Designing a minibinder against a DUF6795 domain-containing protein from Paucibacter aquatile

Target sequence: MANSSPLVIFSQVKGTVLEQGRAVVGAVIERQVEWNDEKSTDRAKTAADGSFVLPALTRKASLLDRLLPSEPMVKQTILILHEGKSYKAWYFFKRNYKDNGELDGRPIQMVCRLEREPAKHGEVFGICELQ

Starting binder: QDEQEEEERERERDEENEEIYEELLEEYEELLRQYEQAGGEEAEELRREMVQVLEMMEAVQIFMRFQRRRRRLRRLLRRLLRRRRRRR

Predicted structure:
């Protein structure tokens, strides 16, 4: 039986962007994924309540992937672009192809407060707080 | 010509990842400094954060190794396919 199930290279992300408690509307959420020496970018915008959704990204294994098996390693980046500024929302290296495998099965849900300084000591993934 | 553009993009991605590694190293060094001044539960939390940063630094290095290996294999396959197109 063939097992060409899709590889999840970035699980769905749901989030909300706030600034001083107020929804940030129309901010661009830019996602960058780098996998197998290929880079792709997609975008969403925050809605009236500041919310956004980035759908799961999947791929099928190529012949090259089957010829040279390797451990999964996917570079994942999300930036929030607003009023000419860029905010680091997510930096992660996904080491599996499982849906929601970034957080060991927990869906990615986050709140991003633009007034926060990047938290390099308590938040591994940028300015956003995982829910 | 197309290969030259591809190599430039590869170099740009490598430089980006090298910069990320350096930023993580700086964060690790700052956490270490704080850990040396801390005790109790604060020190334990800092230790956990330091482990997370080290794991990310390792992930960057592994990622770069996989990308270089993928590039090498792609080039090998292109050479083999070019040889098969020549008449024998």
């Amino acid at each position: 039986m063939a097992n060409s199930s899709p590889l999840v290279i970035f699980s769905q992300v749901k989030g909300t962007v706030l600034e001083q408690g107020r929804a940030v509307v129309g901010a661009v959420i830019e996602r960058q994924v780098e996998w197998n020496d290929e880079k792709s970018t997609d975008r969403a915008k925050t809605a009236a309540d500041g919310s956004f959704v980035l759908p799961a990204l999947t791929r099928k294994a190529s012949l090259l992937d089957r010829l040279l098996p390797s451990e999964p390693m996917v570079k994942q980046t999300i930036l929030i672009l607003h009023e000419g500024k860029s905010y680091k929302a997510w930096y992660f290296f996904k080491r599996n192809y499982k849906d929601n495998g970034e957080l060991d099965g927990r869906p990615i849900q986050m709140v991003c407060r633009l007034e926060r300084e990047p938290a390099k000591h308590g938040e591994v993934f940028g300015i956003c707080e995982l829910q | 010509q197309d290969e030259q553009e591809e190599e430039e993009r590869e170099r740009e991605r490598d430089e980006e990842n090298e910069e990320i590694y350096e930023e993580l190293l700086e964060e690790y060094e700052e956490l270490l400094r704080q850990y040396e001044q801390a005790g109790g539960e604060e020190a334990e939390e800092l230790r956990r954060e330091m482990v997370q940063v080290l794991e990310m630094m390792e992930a960057v290095q592994i990622f770069m190794r996989f990308q270089r290996r993928r590039r090498r294999l792609r080039r090998l396959l292109r050479r083999l396919l070019r040889r098969r197109r020549r008449r024998r």

Every structure and outcome described here was predicted, and none was measured.

Variant 1. With E16F in place, predicted binding was far weaker than for the starting design, the first template. The glutamate, on the binder's first helix, had formed a salt bridge with target K39 while lying near the like-charged target E34. A large aromatic group may have suited this charged patch poorly, but the complex could not be modelled reliably, so the cause remained uncertain. The edit was dropped.

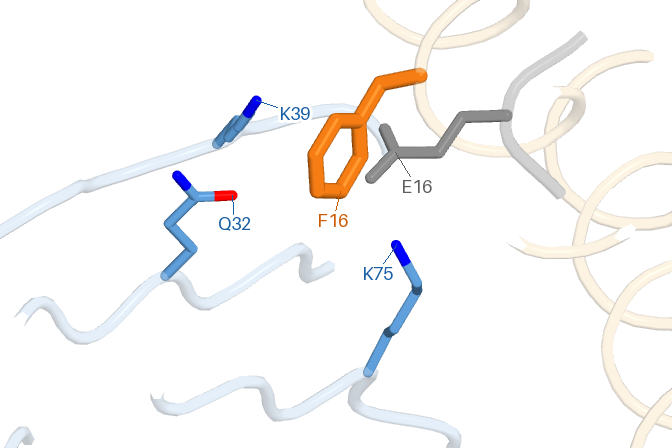
E16F beside target Q32, K39 and K75, with the old side chain in gray, the new one in orange and target residues in blue. These views use one predicted model apiece and draw its polar contacts as dashes; only those that persist from model to model count as bonds in the text.

Variant 2. Once R70V was introduced, the modelled interaction stayed about the same. The arginine, on the second helix, had rested against target N36 and L64 and paired with D65. Valine only grazed target N36 and D37, and binder F66 lost its contacts too. The salt bridge seemed dispensable, as exposed ones often are. The template kept R70.

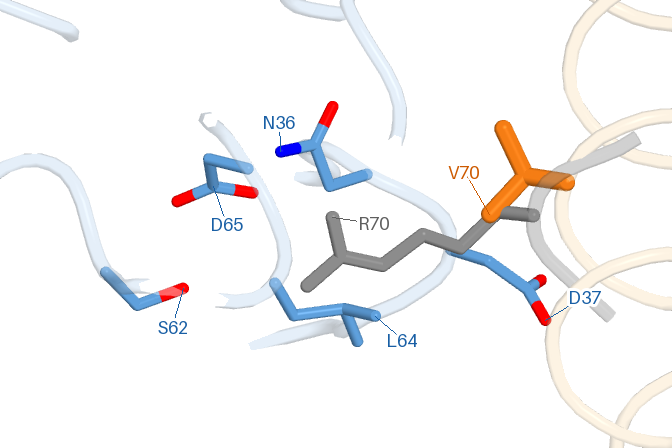
R70V with target N36, D37, S62, L64 and D65.

Variant 3. The predicted consequence of F66A was preserved binding. The second-helix ring had lain against target loop residues E71 and M73, whereas alanine made no lasting contact. As the previous variant had suggested, this packing apparently contributed little. The edit was not kept.

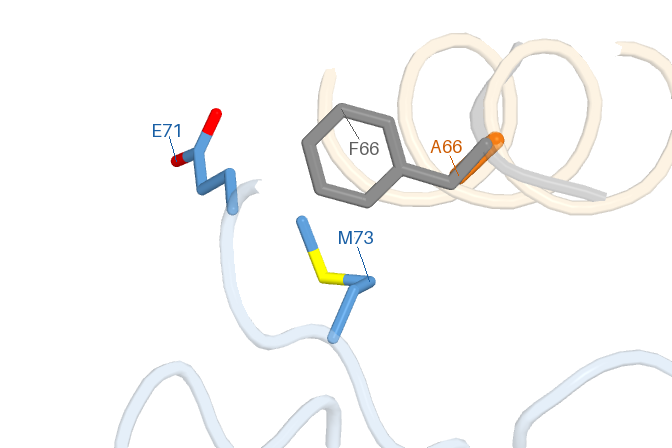
F66A with target E71 and M73.

Variant 4. R13L appeared favorable to binding in the prediction. The first-helix arginine had formed salt bridges with target E34 and D37; leucine instead packed against E34, D37 and K39. Charged side chains have nonpolar stems, which probably gave it a surface to cover. The binder also shifted: its N17 gained a hydrogen bond to target E34, and its Q52 and E55 engaged target K120, while its E27 and E49 lost contact. The benefit may have come partly from this repositioning. This variant became the template.

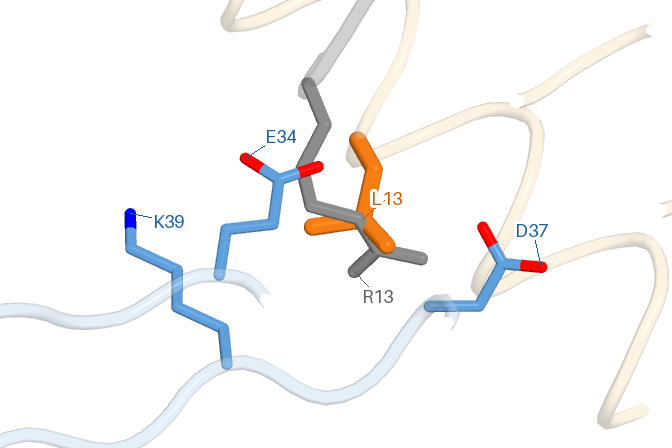
R13L with target E34, D37 and K39.

Variant 5. Computed binding strength for I62K was lower than for the template. The second-helix isoleucine had only brushed target M73 and R95. Lysine packed against M73 but brought a positive charge close to R95, and repulsion plausibly outweighed the closer fit. The edit was discarded.

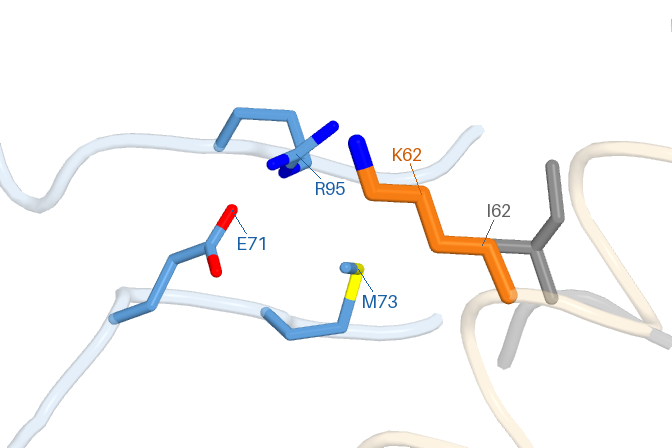
I62K with target E71, M73 and R95.

Variant 6. For L24F, the predicted effect on complex formation was a gain. The first-helix leucine had made no consistent contact, while phenylalanine reached Y91 and F125 on the target's strands. Although binder M56 lost its packing on Y91, the larger ring likely helped by burying aromatic surface beyond leucine's reach. The edit joined R13L in the template.

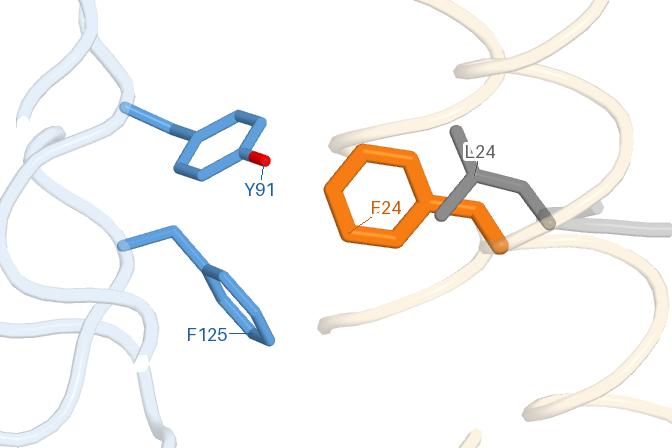
L24F with target Y91 and F125.

Variant 7. With V60L in place, expected binding was about the same as for the template. The second-helix valine had scarcely met target F93, whereas leucine packed against F93 and K75. Binder M56 gained contacts with target Y91 and K120, but binder N17 no longer packed on K75. These changes may have offset each other, and V60 stayed.

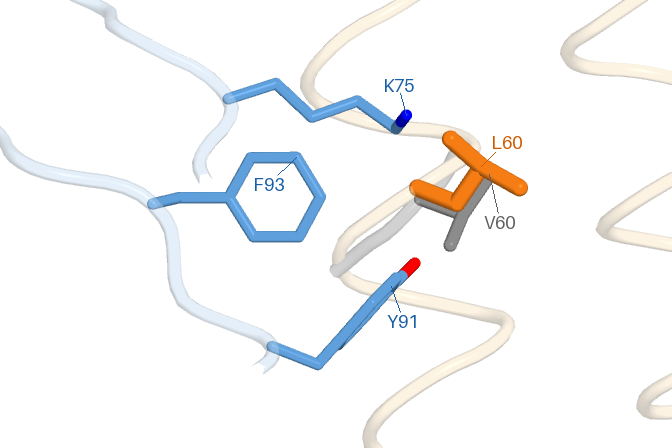
V60L with target K75, Y91 and F93.

Variant 8. Once I20D+E49Q was introduced, the predicted interaction strengthened. The first-helix isoleucine had been at the edge of contact with target K75 and Y91. Aspartate formed a salt bridge with K75 and both hydrogen-bonded to and packed against Y91; a carboxylate is a natural partner for an amine and a hydroxyl. Binder M56 and V60 also settled against Y91. Position 49, on the second helix, had no steady contact either way, making I20D the likelier cause, though this variant alone could not separate them. Both edits entered the template.

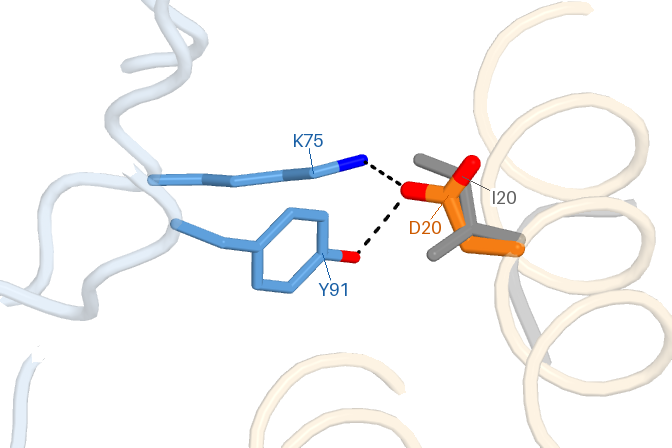
I20D with target K75 and Y91.

Variant 9. The computed consequence of V60T+R69K was essentially unchanged binding. On the second helix, the similarly sized threonine replaced valine's packing on target Y91 with a hydrogen bond, perhaps an even trade. Neither arginine nor lysine at binder position 69 engaged the target. Neither edit was retained.

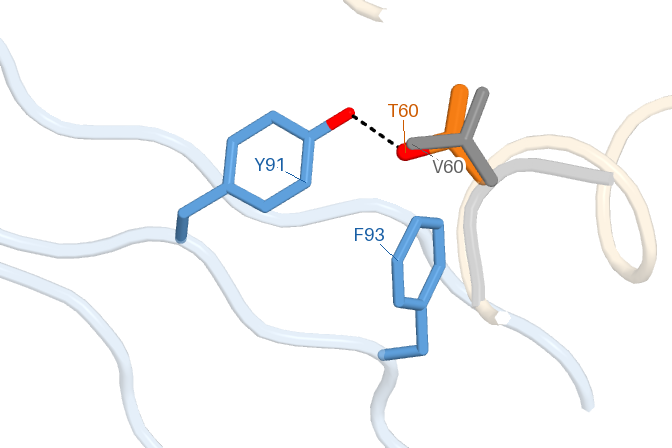
V60T with target Y91 and F93.

Variant 10. E16R+L77F seemed inconsequential for predicted binding. Arginine replaced the salt bridge to target K39 with a like-charge approach. Late in the second helix, phenylalanine covered target L64, L67 and L68, as leucine had, while binder R70 lost contact with L68. The edits might have compensated for each other, but the result cautioned against blaming E16F's large predicted loss on the missing salt bridge alone. The template was unchanged.

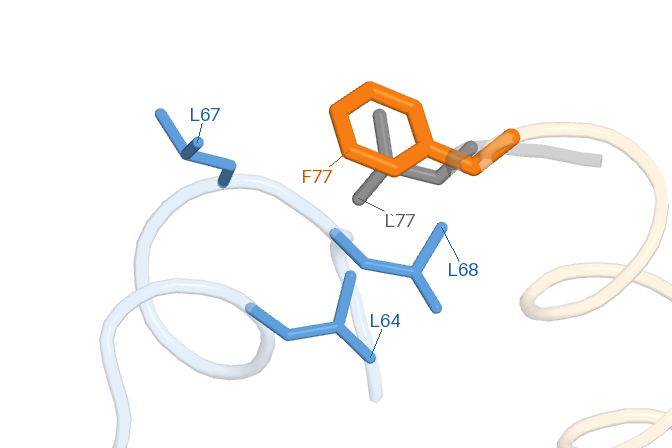
L77F with target L64, L67 and L68.

Variant 11. Modelled binding strength for E23D was level with the template. The first-helix glutamate had paired with target K88, and the shorter aspartate made no stable contact. Here was another salt bridge that apparently added little, perhaps because water competed for both charges. E23 remained.

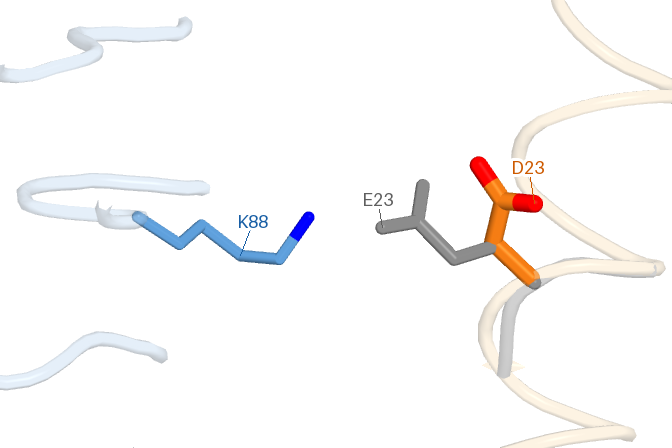
E23D with target K88.

Variant 12. For F63I, the predicted effect on complex formation was a loss. The second-helix ring had spanned target E34, M73, K75 and F93, but isoleucine reached only M73 and F93. Hydrogen bonds from binder N17 to target E34 and from binder Q67 to target D37 also disappeared. The broad ring probably both filled this site and steadied its polar neighbors. F63 was retained.

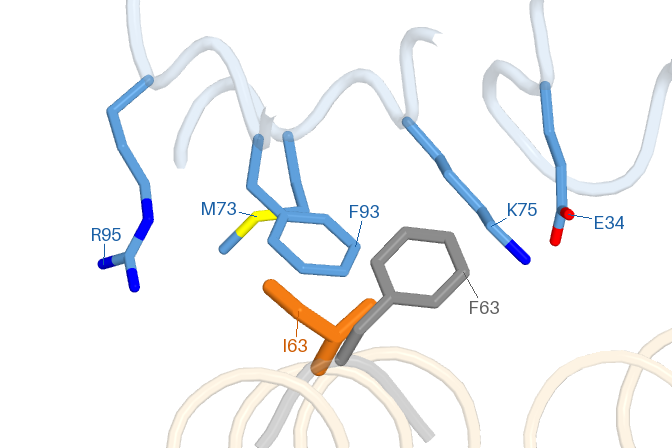
F63I with target E34, M73, K75, F93 and R95.

Variant 13. With L13E in place, predicted binding was weaker than for the template. Leucine had covered target E34, D37 and K39; glutamate packed only on E34, negative charge against negative charge. Binder R9, N17 and Q67 lost hydrogen bonds, although binder R70 gained a salt bridge with target D37. Since leucine had also outperformed arginine, the position seemed to prefer nonpolar packing to either charge. L13 stayed.

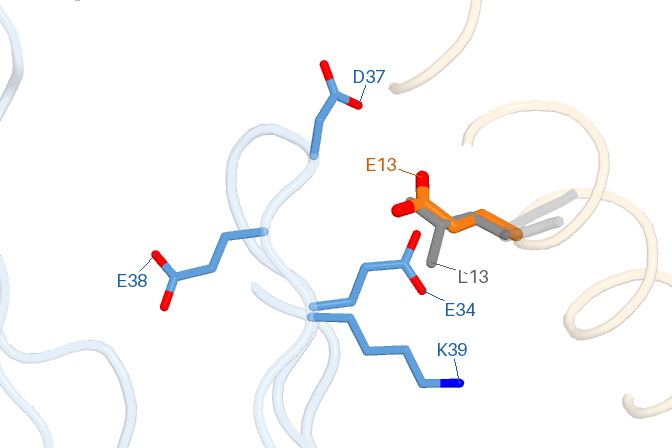
L13E with target E34, D37, E38 and K39.

Variant 14. Once Q49E was introduced, the computed interaction persisted much as before. Neither side chain made steady contact with the target. Because this edit undid half of variant 8 at no evident cost, it pointed to I20D as the source of that gain. The template kept Q49.

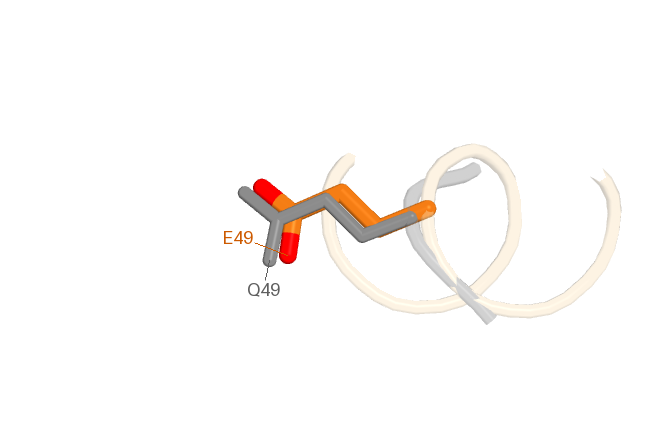
Q49E, with no target residue near enough to be drawn.

Variant 15. The expected consequence of N17H was preserved binding. The first-helix asparagine had hydrogen-bonded to target E34 and K75. Histidine kept the bond to E34 and packed against K75, while binder R74 lost contact with target L68. Either polar side chain seemed adequate here, and the edit was not adopted.

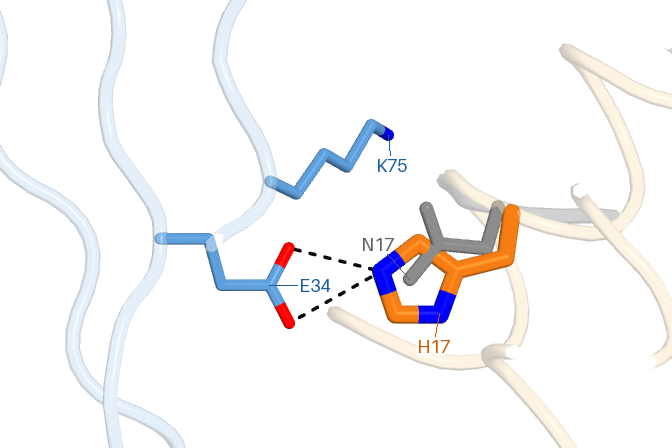
N17H with target E34 and K75.

Variant 16. E55S+F63M appeared unfavorable to binding in the model. On the second helix, serine gave up glutamate's salt bridge with target K120. Methionine retained target M73, K75 and F93 but, like isoleucine earlier, missed E34. Nearby contacts rearranged, with binder Q52 losing its hydrogen bond to the K120 backbone and binder M56 moving from K120 to F93. Either edit could have been responsible, and neither was kept.

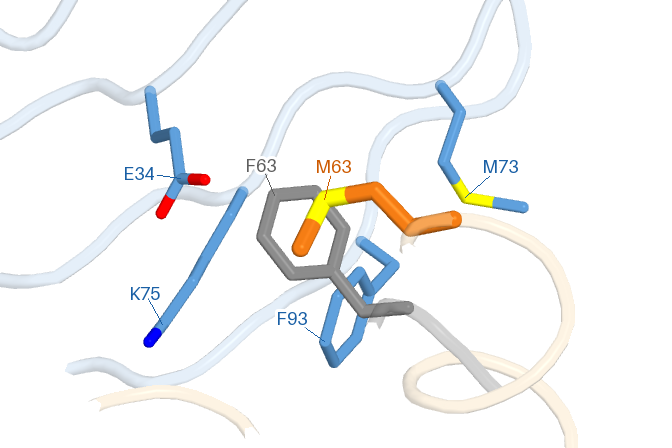
F63M with target E34, M73, K75 and F93.

The best design overall was variant 8, carrying R13L+I20D+L24F+E49Q. Its predicted binding was far stronger than that of the starting design, and its interface was modelled with confidence.

Final binder: QDEQEEEERERELDEENEEDYEEFLEEYEELLRQYEQAGGEEAEELRRQMVQVLEMMEAVQIFMRFQRRRRRLRRLLRRLLRRRRRRR

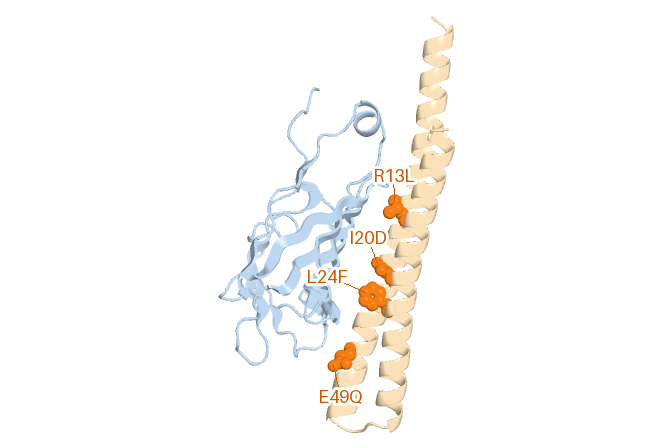
The whole final complex, with the target in pale blue, the binder in pale orange and side chains that differ from the start as orange spheres.

The predictions favored an interface carried by binder positions 13, 20, 24 and 63. Position 13 did best with a nonpolar leucine across target E34, D37 and K39, and position 20 with an aspartate meeting target K75 and Y91. Phenylalanine was preferred at 24, against target Y91 and F125, and at 63, spanning target E34, M73, K75 and F93. Binder E55, paired with target K120, may also have mattered, but was never changed alone.

Other binder positions were more forgiving in the models: 17 accepted either polar residue tried, 60 accepted valine, leucine or threonine, and 77 appeared to take leucine or phenylalanine against the target's leucine patch. The contacts of binder E23, F66 and R70 each seemed expendable. The predictions argued against phenylalanine at 16, a charged side chain at 13, a positive charge at 62 beside target R95, and replacing the ring at 63 with a smaller aliphatic group.